Biochemist: How does a small helical binder cover a patch of aromatic and aliphatic side chains with lysine and arginine scattered around it? That is the problem posed by this TfoX N-terminal domain-containing protein from Pseudomonadota.

Target sequence: MPRRNEFLALVLDLMAALGVISSRAMFGGHGLYCNGLFIAIVTGDKLYFKADAQSQPRFESAGLQRFQYTARGKPVQLMYYAAPAEVYESPQAMAEWGQLALAAAVRARRPARKKLN

Starting 72-residue minibinder: SEEARRRFLRRLEIFLNGFEDFLDIFRARVRALILSGESGEAFRRLMREFPRDSRGFLRELRRILRRYRRQQ

Computed backbone of the complex, before any changes:
Amino acid sequence: MPRRNEFLALVLDLMAALGVISSRAMFGGHGLYCNGLFIAIVTGDKLYFKADAQSQPRFESAGLQRFQYTARGKPVQLMYYAAPAEVYESPQAMAEWGQLALAAAVRARRPARKKLN
Amino acid sequence: SEEARRRFLRRLEIFLNGFEDFLDIFRARVRALILSGESGEAFRRLMREFPRDSRGFLRELRRILRRYRRQQ
């Protein structure tokens, strides 16, 4: 486990009410899954929720930052948003915001495979 | 059986969705390297990290396939 396991452990504990939560190491951080669906990124002691076009206004209206990788004057952004501080104060708040990420993950579902000839 | 095949396809769909999110992150890392003009150590680090971090996805896929084969 990386040195930051205390923050990851806190996040996993708070998310338990959302569903079956698991994590996977990714690129120096962790990807978080709820019921097998990818819902969040943990990196640099920050949590970012998966978003989509439907949920994005909720995150932006709350002033939450969009996840990005730094580049020379041209950041590369992903549809993930920083969690508001309130999620760390209660499992209920974590679950309420986490439902936005889970709903986005559910909306992103695709058929298991395409027909091949 | 029909139920086993339906369950298998559902598991595969969930796996693919999670793997697509992983690949989106990888693509974003690649784009950041291109835009920064870095091609040395940062690139080599990414090329080590991708197969390392993808091993869990490969294990999950193998487990899904093994479970389906056992149910035939």

Structural biologist: The structures and outcomes here are all model predictions, untested by experiment. Each variant is built on and compared with the best design so far, the reference.

Biochemist: Binder F22, in helix 1, rests against target M26 and F27. Would you call F22L a stronger or weaker binder?

Structural biologist: Weaker, by prediction. No reliable bound arrangement emerges; perhaps leucine cannot replace the ring's broad contact.

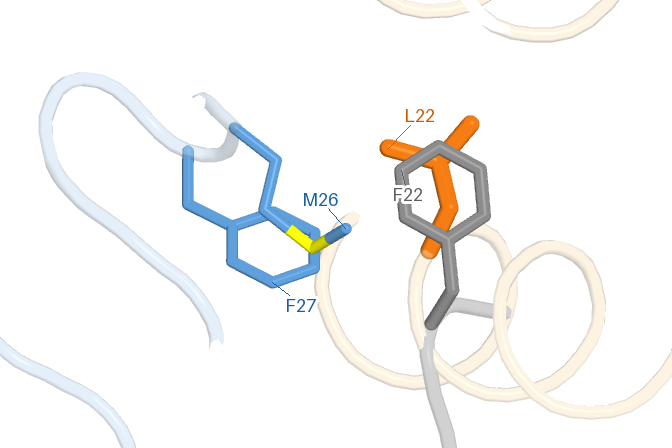
F22L beside target M26 and F27, with the old side chain gray, the new one orange and target residues blue. These views use one predicted model apiece and draw its polar contacts as dashes; some don't hold up in repeat predictions, and the text doesn't count them.

Biochemist: Binder F8 has no steady target contact, while D53, in helix 2, touches target M26 and hydrogen-bonds to the F27 backbone. Is F8E/D53M worse at binding than the reference?

Structural biologist: No, they're predicted to be comparable, and the reference stays. E8 finds no steady partner, and M53 lies against target M26 and F27, possibly trading the hydrogen bond for nonpolar contact.

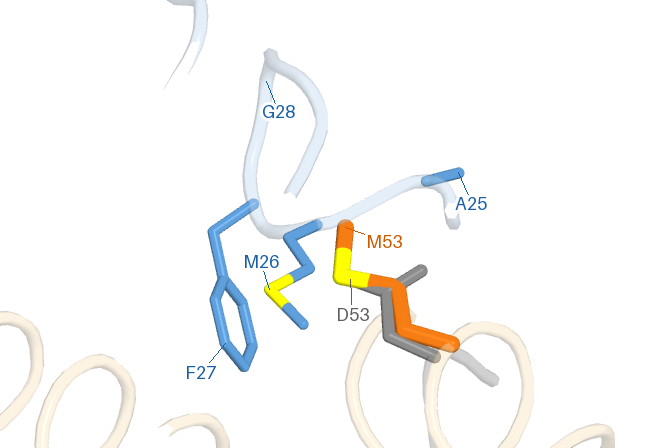
D53M beside target A25, M26, F27 and G28.

Biochemist: Binder A28 sits against target Y69 and L78. Does A28I loosen the binder's hold?

Structural biologist: Yes, the predicted hold is greatly reduced, with no dependable placement. A branched side chain probably needs more room than this spot offers.

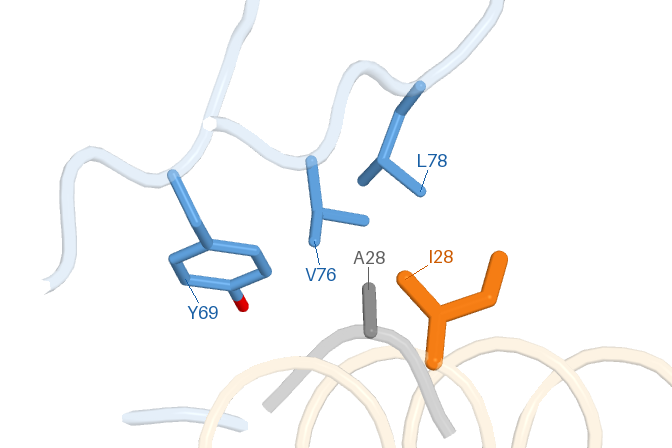
A28I beside target Y69, V76 and L78.

Biochemist: Binder L12 lacks steady target contact, and F50 grazes target F27. What would you expect from L12F/F50I?

Structural biologist: Expect much weaker binding. The model cannot settle on a complex, and those sparse original contacts don't explain why.

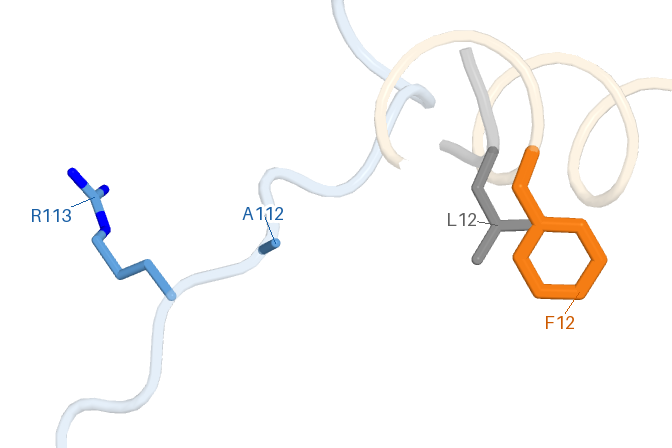
L12F with target A112 and R113.

Biochemist: Binder D21 touches target F38, forms a salt bridge with K50 and hydrogen-bonds to Y80. Binder R29 leans on target Y69. Does D21N/R29F weaken the interaction?

Structural biologist: Yes, sharply in the prediction, leaving the pose uncertain. Neutral asparagine cannot form a salt bridge, a plausible cause, though R29F may contribute.

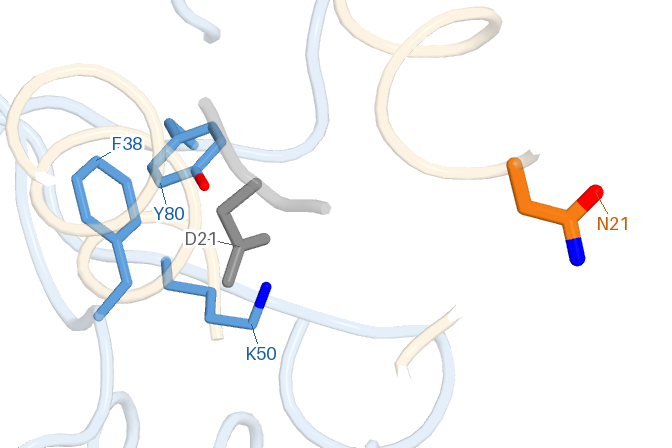
D21N laid onto the reference pose, with target F38, K50 and Y80.

Biochemist: Binder I25 contacts target F27, F38, I41 and Y69. So if I introduce I25F, does binding go down?

Structural biologist: No, predicted binding goes up, and this becomes the reference. F25 keeps those partners and adds target M26, F67, L78 and Y80, although binder F57 loses target M26. The larger ring seems to fill a hydrophobic hollow more completely.

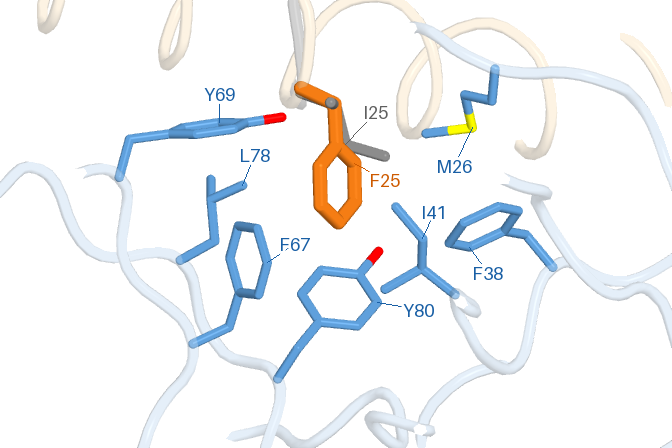
I25F among target M26, F38, I41, F67, Y69, L78 and Y80.

Biochemist: Binder I14 touches target G36 and L37. In helix 2, E49 meets target F27, D53 meets target A25, M26 and the F27 backbone, and F57 meets target R24 and Y33. Is I14N/E49Q/D53E/F57H stronger or weaker?

Structural biologist: Stronger, as modelled, and all four edits carry forward. N14 keeps target L37 and hydrogen-bonds to R109 and the N35 backbone. Q49 retains target F27, E53 adds packing against that residue to the old contacts, and H57 keeps only target R24. The new hydrogen bonds may help, but no edit can be credited alone.

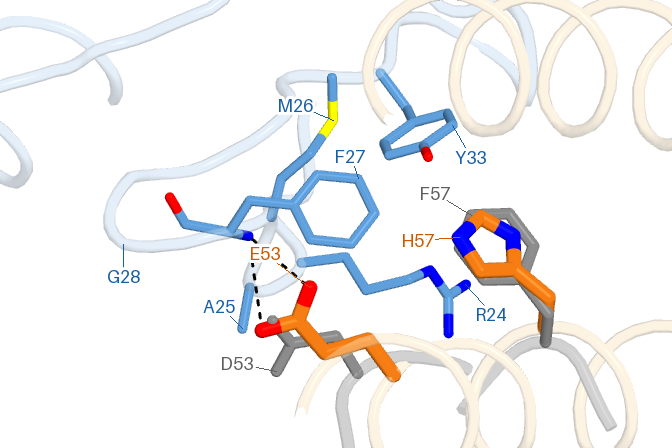
D53E/F57H with target R24, A25, M26, F27, G28 and Y33.

Biochemist: Binder A28 still adjoins target Y69 and L78, and E60 brushes target R24. Does A28K/E60D bind worse than the reference?

Structural biologist: Yes, far worse by prediction, with no convincing pose. Lysine, like isoleucine, may crowd position 28, though this pair doesn't separate the edits.

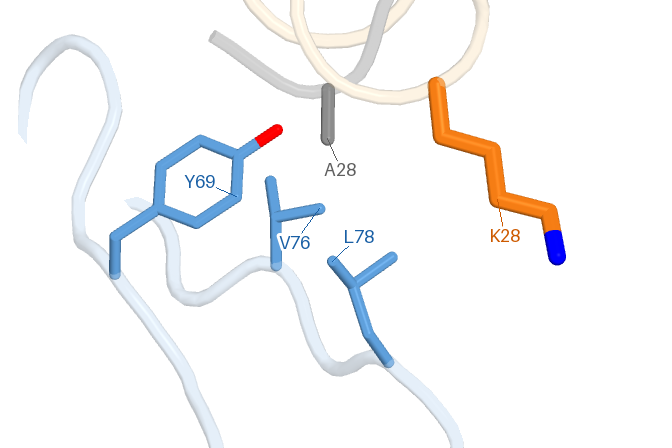
A28K beside target Y69, V76 and L78.

Biochemist: Binder N17 now only skims target L37, F38, A105, A108 and R109, while R31 touches target V76. Does N17Q/R31L reduce the hold?

Structural biologist: No, the computed hold becomes firmer, and both edits stay. Q17 settles against the residues asparagine skimmed and hydrogen-bonds to the target's F38 backbone; L31 keeps target V76. Glutamine's extra reach and leucine's nonpolar match to valine could both help.

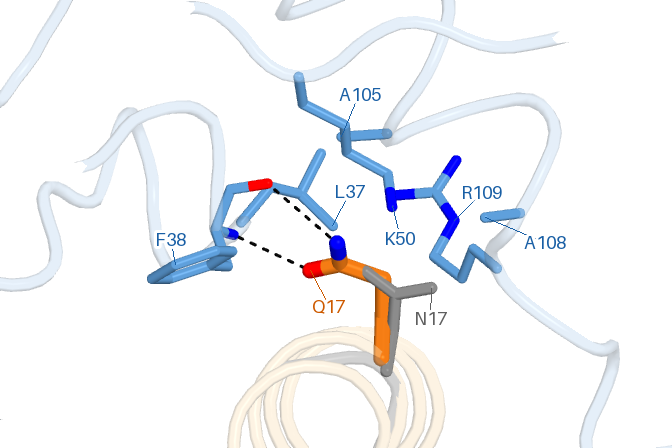
N17Q with target L37, F38, K50, A105, A108 and R109.

Biochemist: Binder G18 lightly contacts target Y33 and F38. D21 still engages target F38, K50 and Y80, R29 target Y69, and E53 target A25 through F27. What should I expect from G18A/D21F/R29F/E53L?

Structural biologist: Expect far weaker binding, without a trustworthy pose. Losing the salt bridge is again a suspect, but four simultaneous edits obscure the cause.

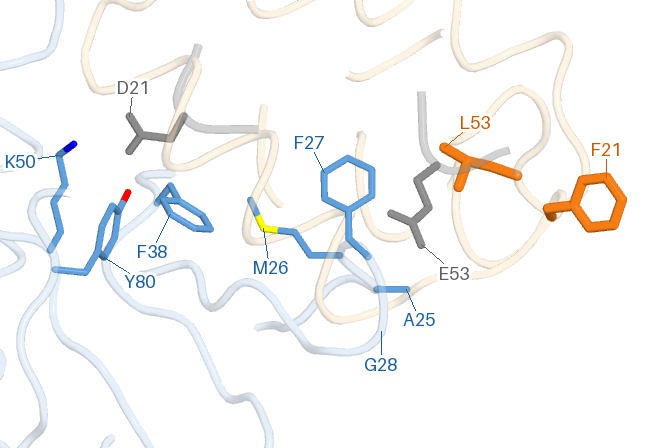
D21F/E53L laid onto the reference pose, with target residues including M26, F27, F38, K50 and Y80.

Biochemist: Binder E20 just reaches target R110, and neighbouring D21 pairs with target K50. Does E20R/D21E weaken the interaction?

Structural biologist: No, the modelled interaction tightens, giving a new reference. R20 hydrogen-bonds to the target's A108 backbone, and E21 preserves the contacts with target F38, K50 and Y80. The gain could come from the added bond, the longer acid, or both.

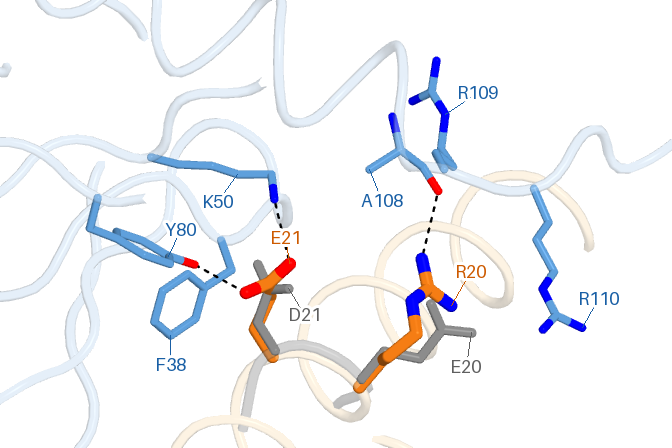
E20R/D21E with target F38, K50, Y80, A108, R109 and R110.

Biochemist: Binder L9, early in helix 1, has no lasting target contact. If I introduce L9H, does binding drop?

Structural biologist: No, predicted binding holds steady, and the edit isn't kept. H9 also lacks a steady partner, which probably explains the indifference.

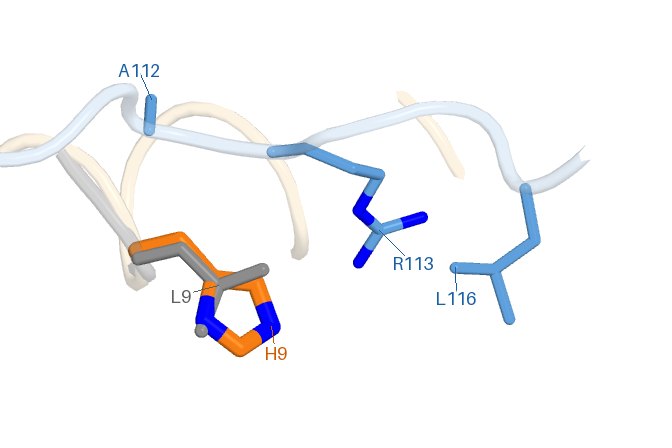
L9H with target A112, R113 and L116.

Biochemist: Binder E13 lies against target R109 and R110; E53 covers target A25 through F27 and bonds to the F27 backbone. Would E13I/E53W be stronger or weaker?

Structural biologist: Weaker, the model predicts. I13 keeps only target R109, and W53 loses target A25 and the hydrogen bond. Binder R10 also parts from target R109, and binder F25 from target M26. Removing an acid near arginines may hurt, as may tryptophan's bulk.

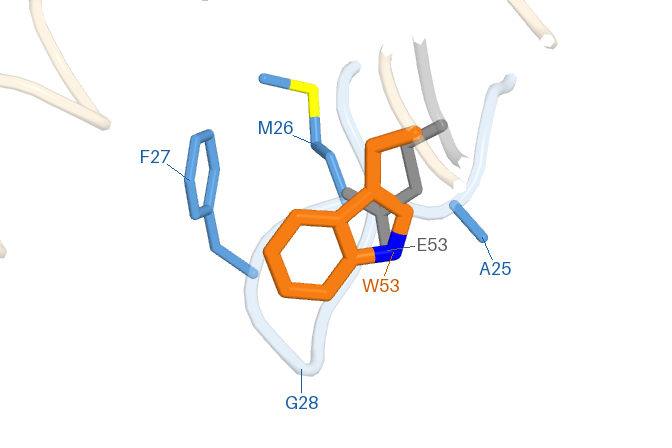
E53W beside target A25, M26, F27 and G28.

Biochemist: Binder E21 bridges to target K50 and contacts F38 and Y80. Is E21R worse at binding than the reference?

Structural biologist: Yes, it's predicted to be much worse, with no clear docking. Reversing the charge likely turns attraction to the lysine into repulsion.

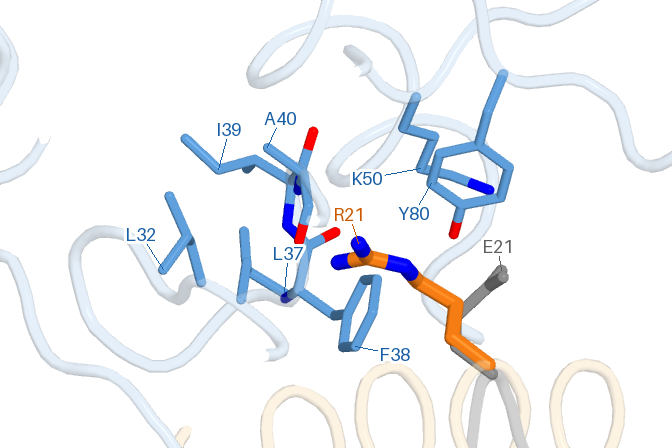
E21R laid onto the reference pose, with target residues including F38, K50 and Y80.

Biochemist: Take that same E21 together with binder L31, which touches target V76. Does E21V/L31Y lessen the hold?

Structural biologist: Yes, the predicted hold falls steeply, and the binder shifts. V21 contacts target M26, F38, I41 and Y80 without the salt bridge or hydrogen bond. Y31 meets target A71 and hydrogen-bonds to R72, while binder N14 and Q17 lose their bonds to the target backbone. The new contacts apparently cannot repay those polar losses.

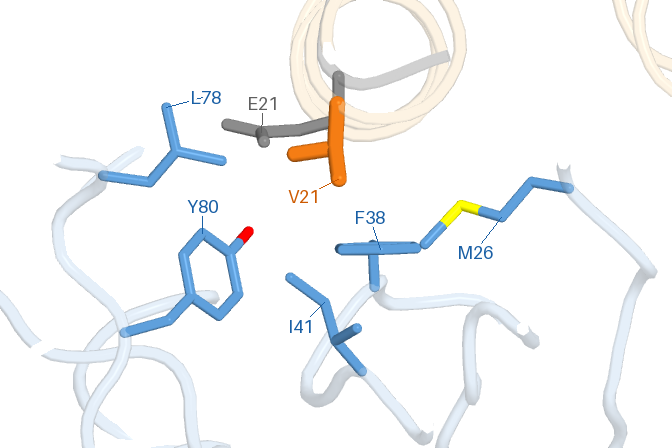
E21V with the reference laid onto the new pose, beside target M26, F38, I41, L78 and Y80.

Biochemist: Binder E13 touches target R109 and R110, F22 touches target F27, F25 fills the hollow, and A32 meets target Y69 and V76. What would you expect of E13Y/F22A/F25I/A32I?

Structural biologist: Expect much weaker binding; no pose is reliable. Removing both rings probably contributes, given the earlier single edits at 22 and 25, but the other edits may matter too.

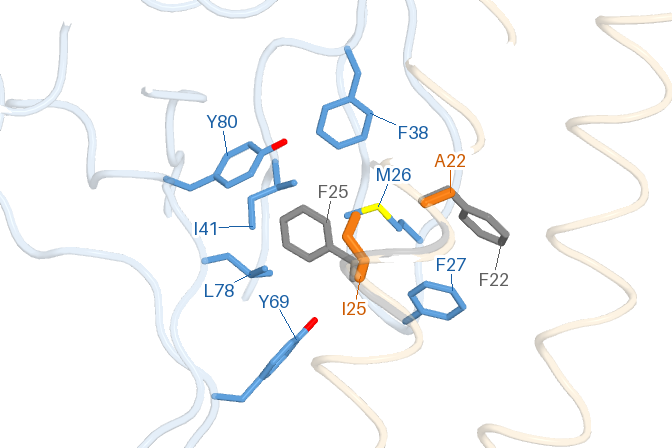
F22A/F25I laid onto the reference pose, with target M26, F27, F38, I41, Y69, L78 and Y80.

Biochemist: Binder E60, in helix 2, makes glancing contact with target R24. Does E60D alone weaken the interaction?

Structural biologist: No, the computed interaction is essentially unaffected, so the reference stands. D60 gains a salt bridge to target R24 while binder N14 loses its bond to target N35, perhaps cancelling out. That points to A28K as the likelier problem in A28K/E60D.

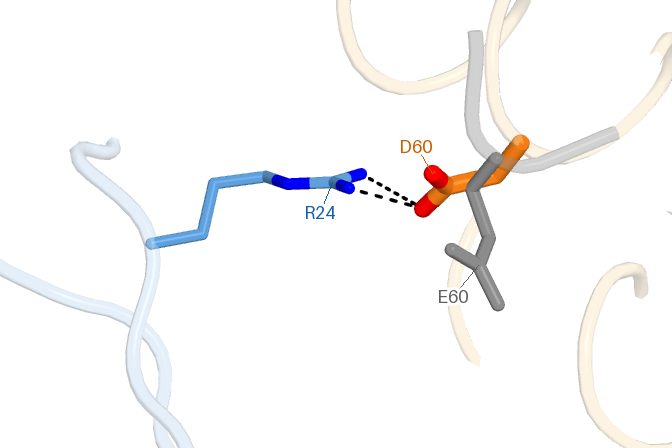
E60D beside target R24.

Biochemist: Which design comes out best overall?

Structural biologist: The one carrying I14N/N17Q/E20R/D21E/I25F/R31L/E49Q/D53E/F57H. It is predicted to bind far better than the start, with a confidently modelled interface.

Final sequence: SEEARRRFLRRLENFLQGFREFLDFFRARVLALILSGESGEAFRRLMRQFPRESRGHLRELRRILRRYRRQQ

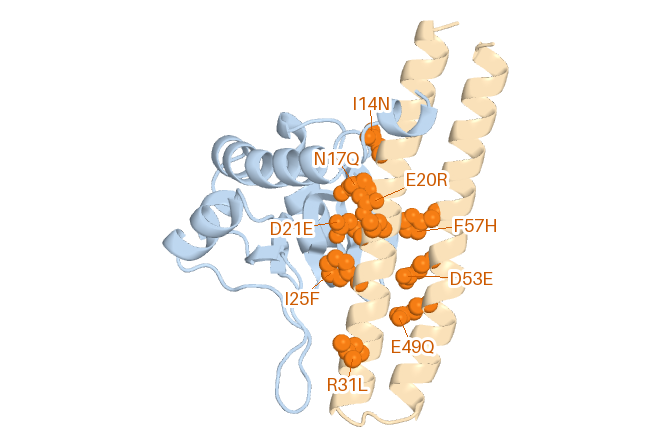
The final complex, with the target pale blue, the binder pale orange and side chains that differ from the start as orange spheres.

Biochemist: So what does this target want from a binder?

Structural biologist: The predictions favor an aromatic centre on helix 1: F25 in the hollow around target F38, I41 and Y69, and F22 against target F27. They favor an acid at binder position 21 for target K50 and Y80, and a small residue, alanine, at 28.

Around that centre, they favor polar side chains that reach the target's backbone, namely N14, Q17, R20 and E53, although each arrives alongside other edits. Binder positions 9 and 60 tolerate the replacements tried. By these predictions, avoid shrinking the central rings, enlarging position 28, or removing or reversing the negative charge at 21.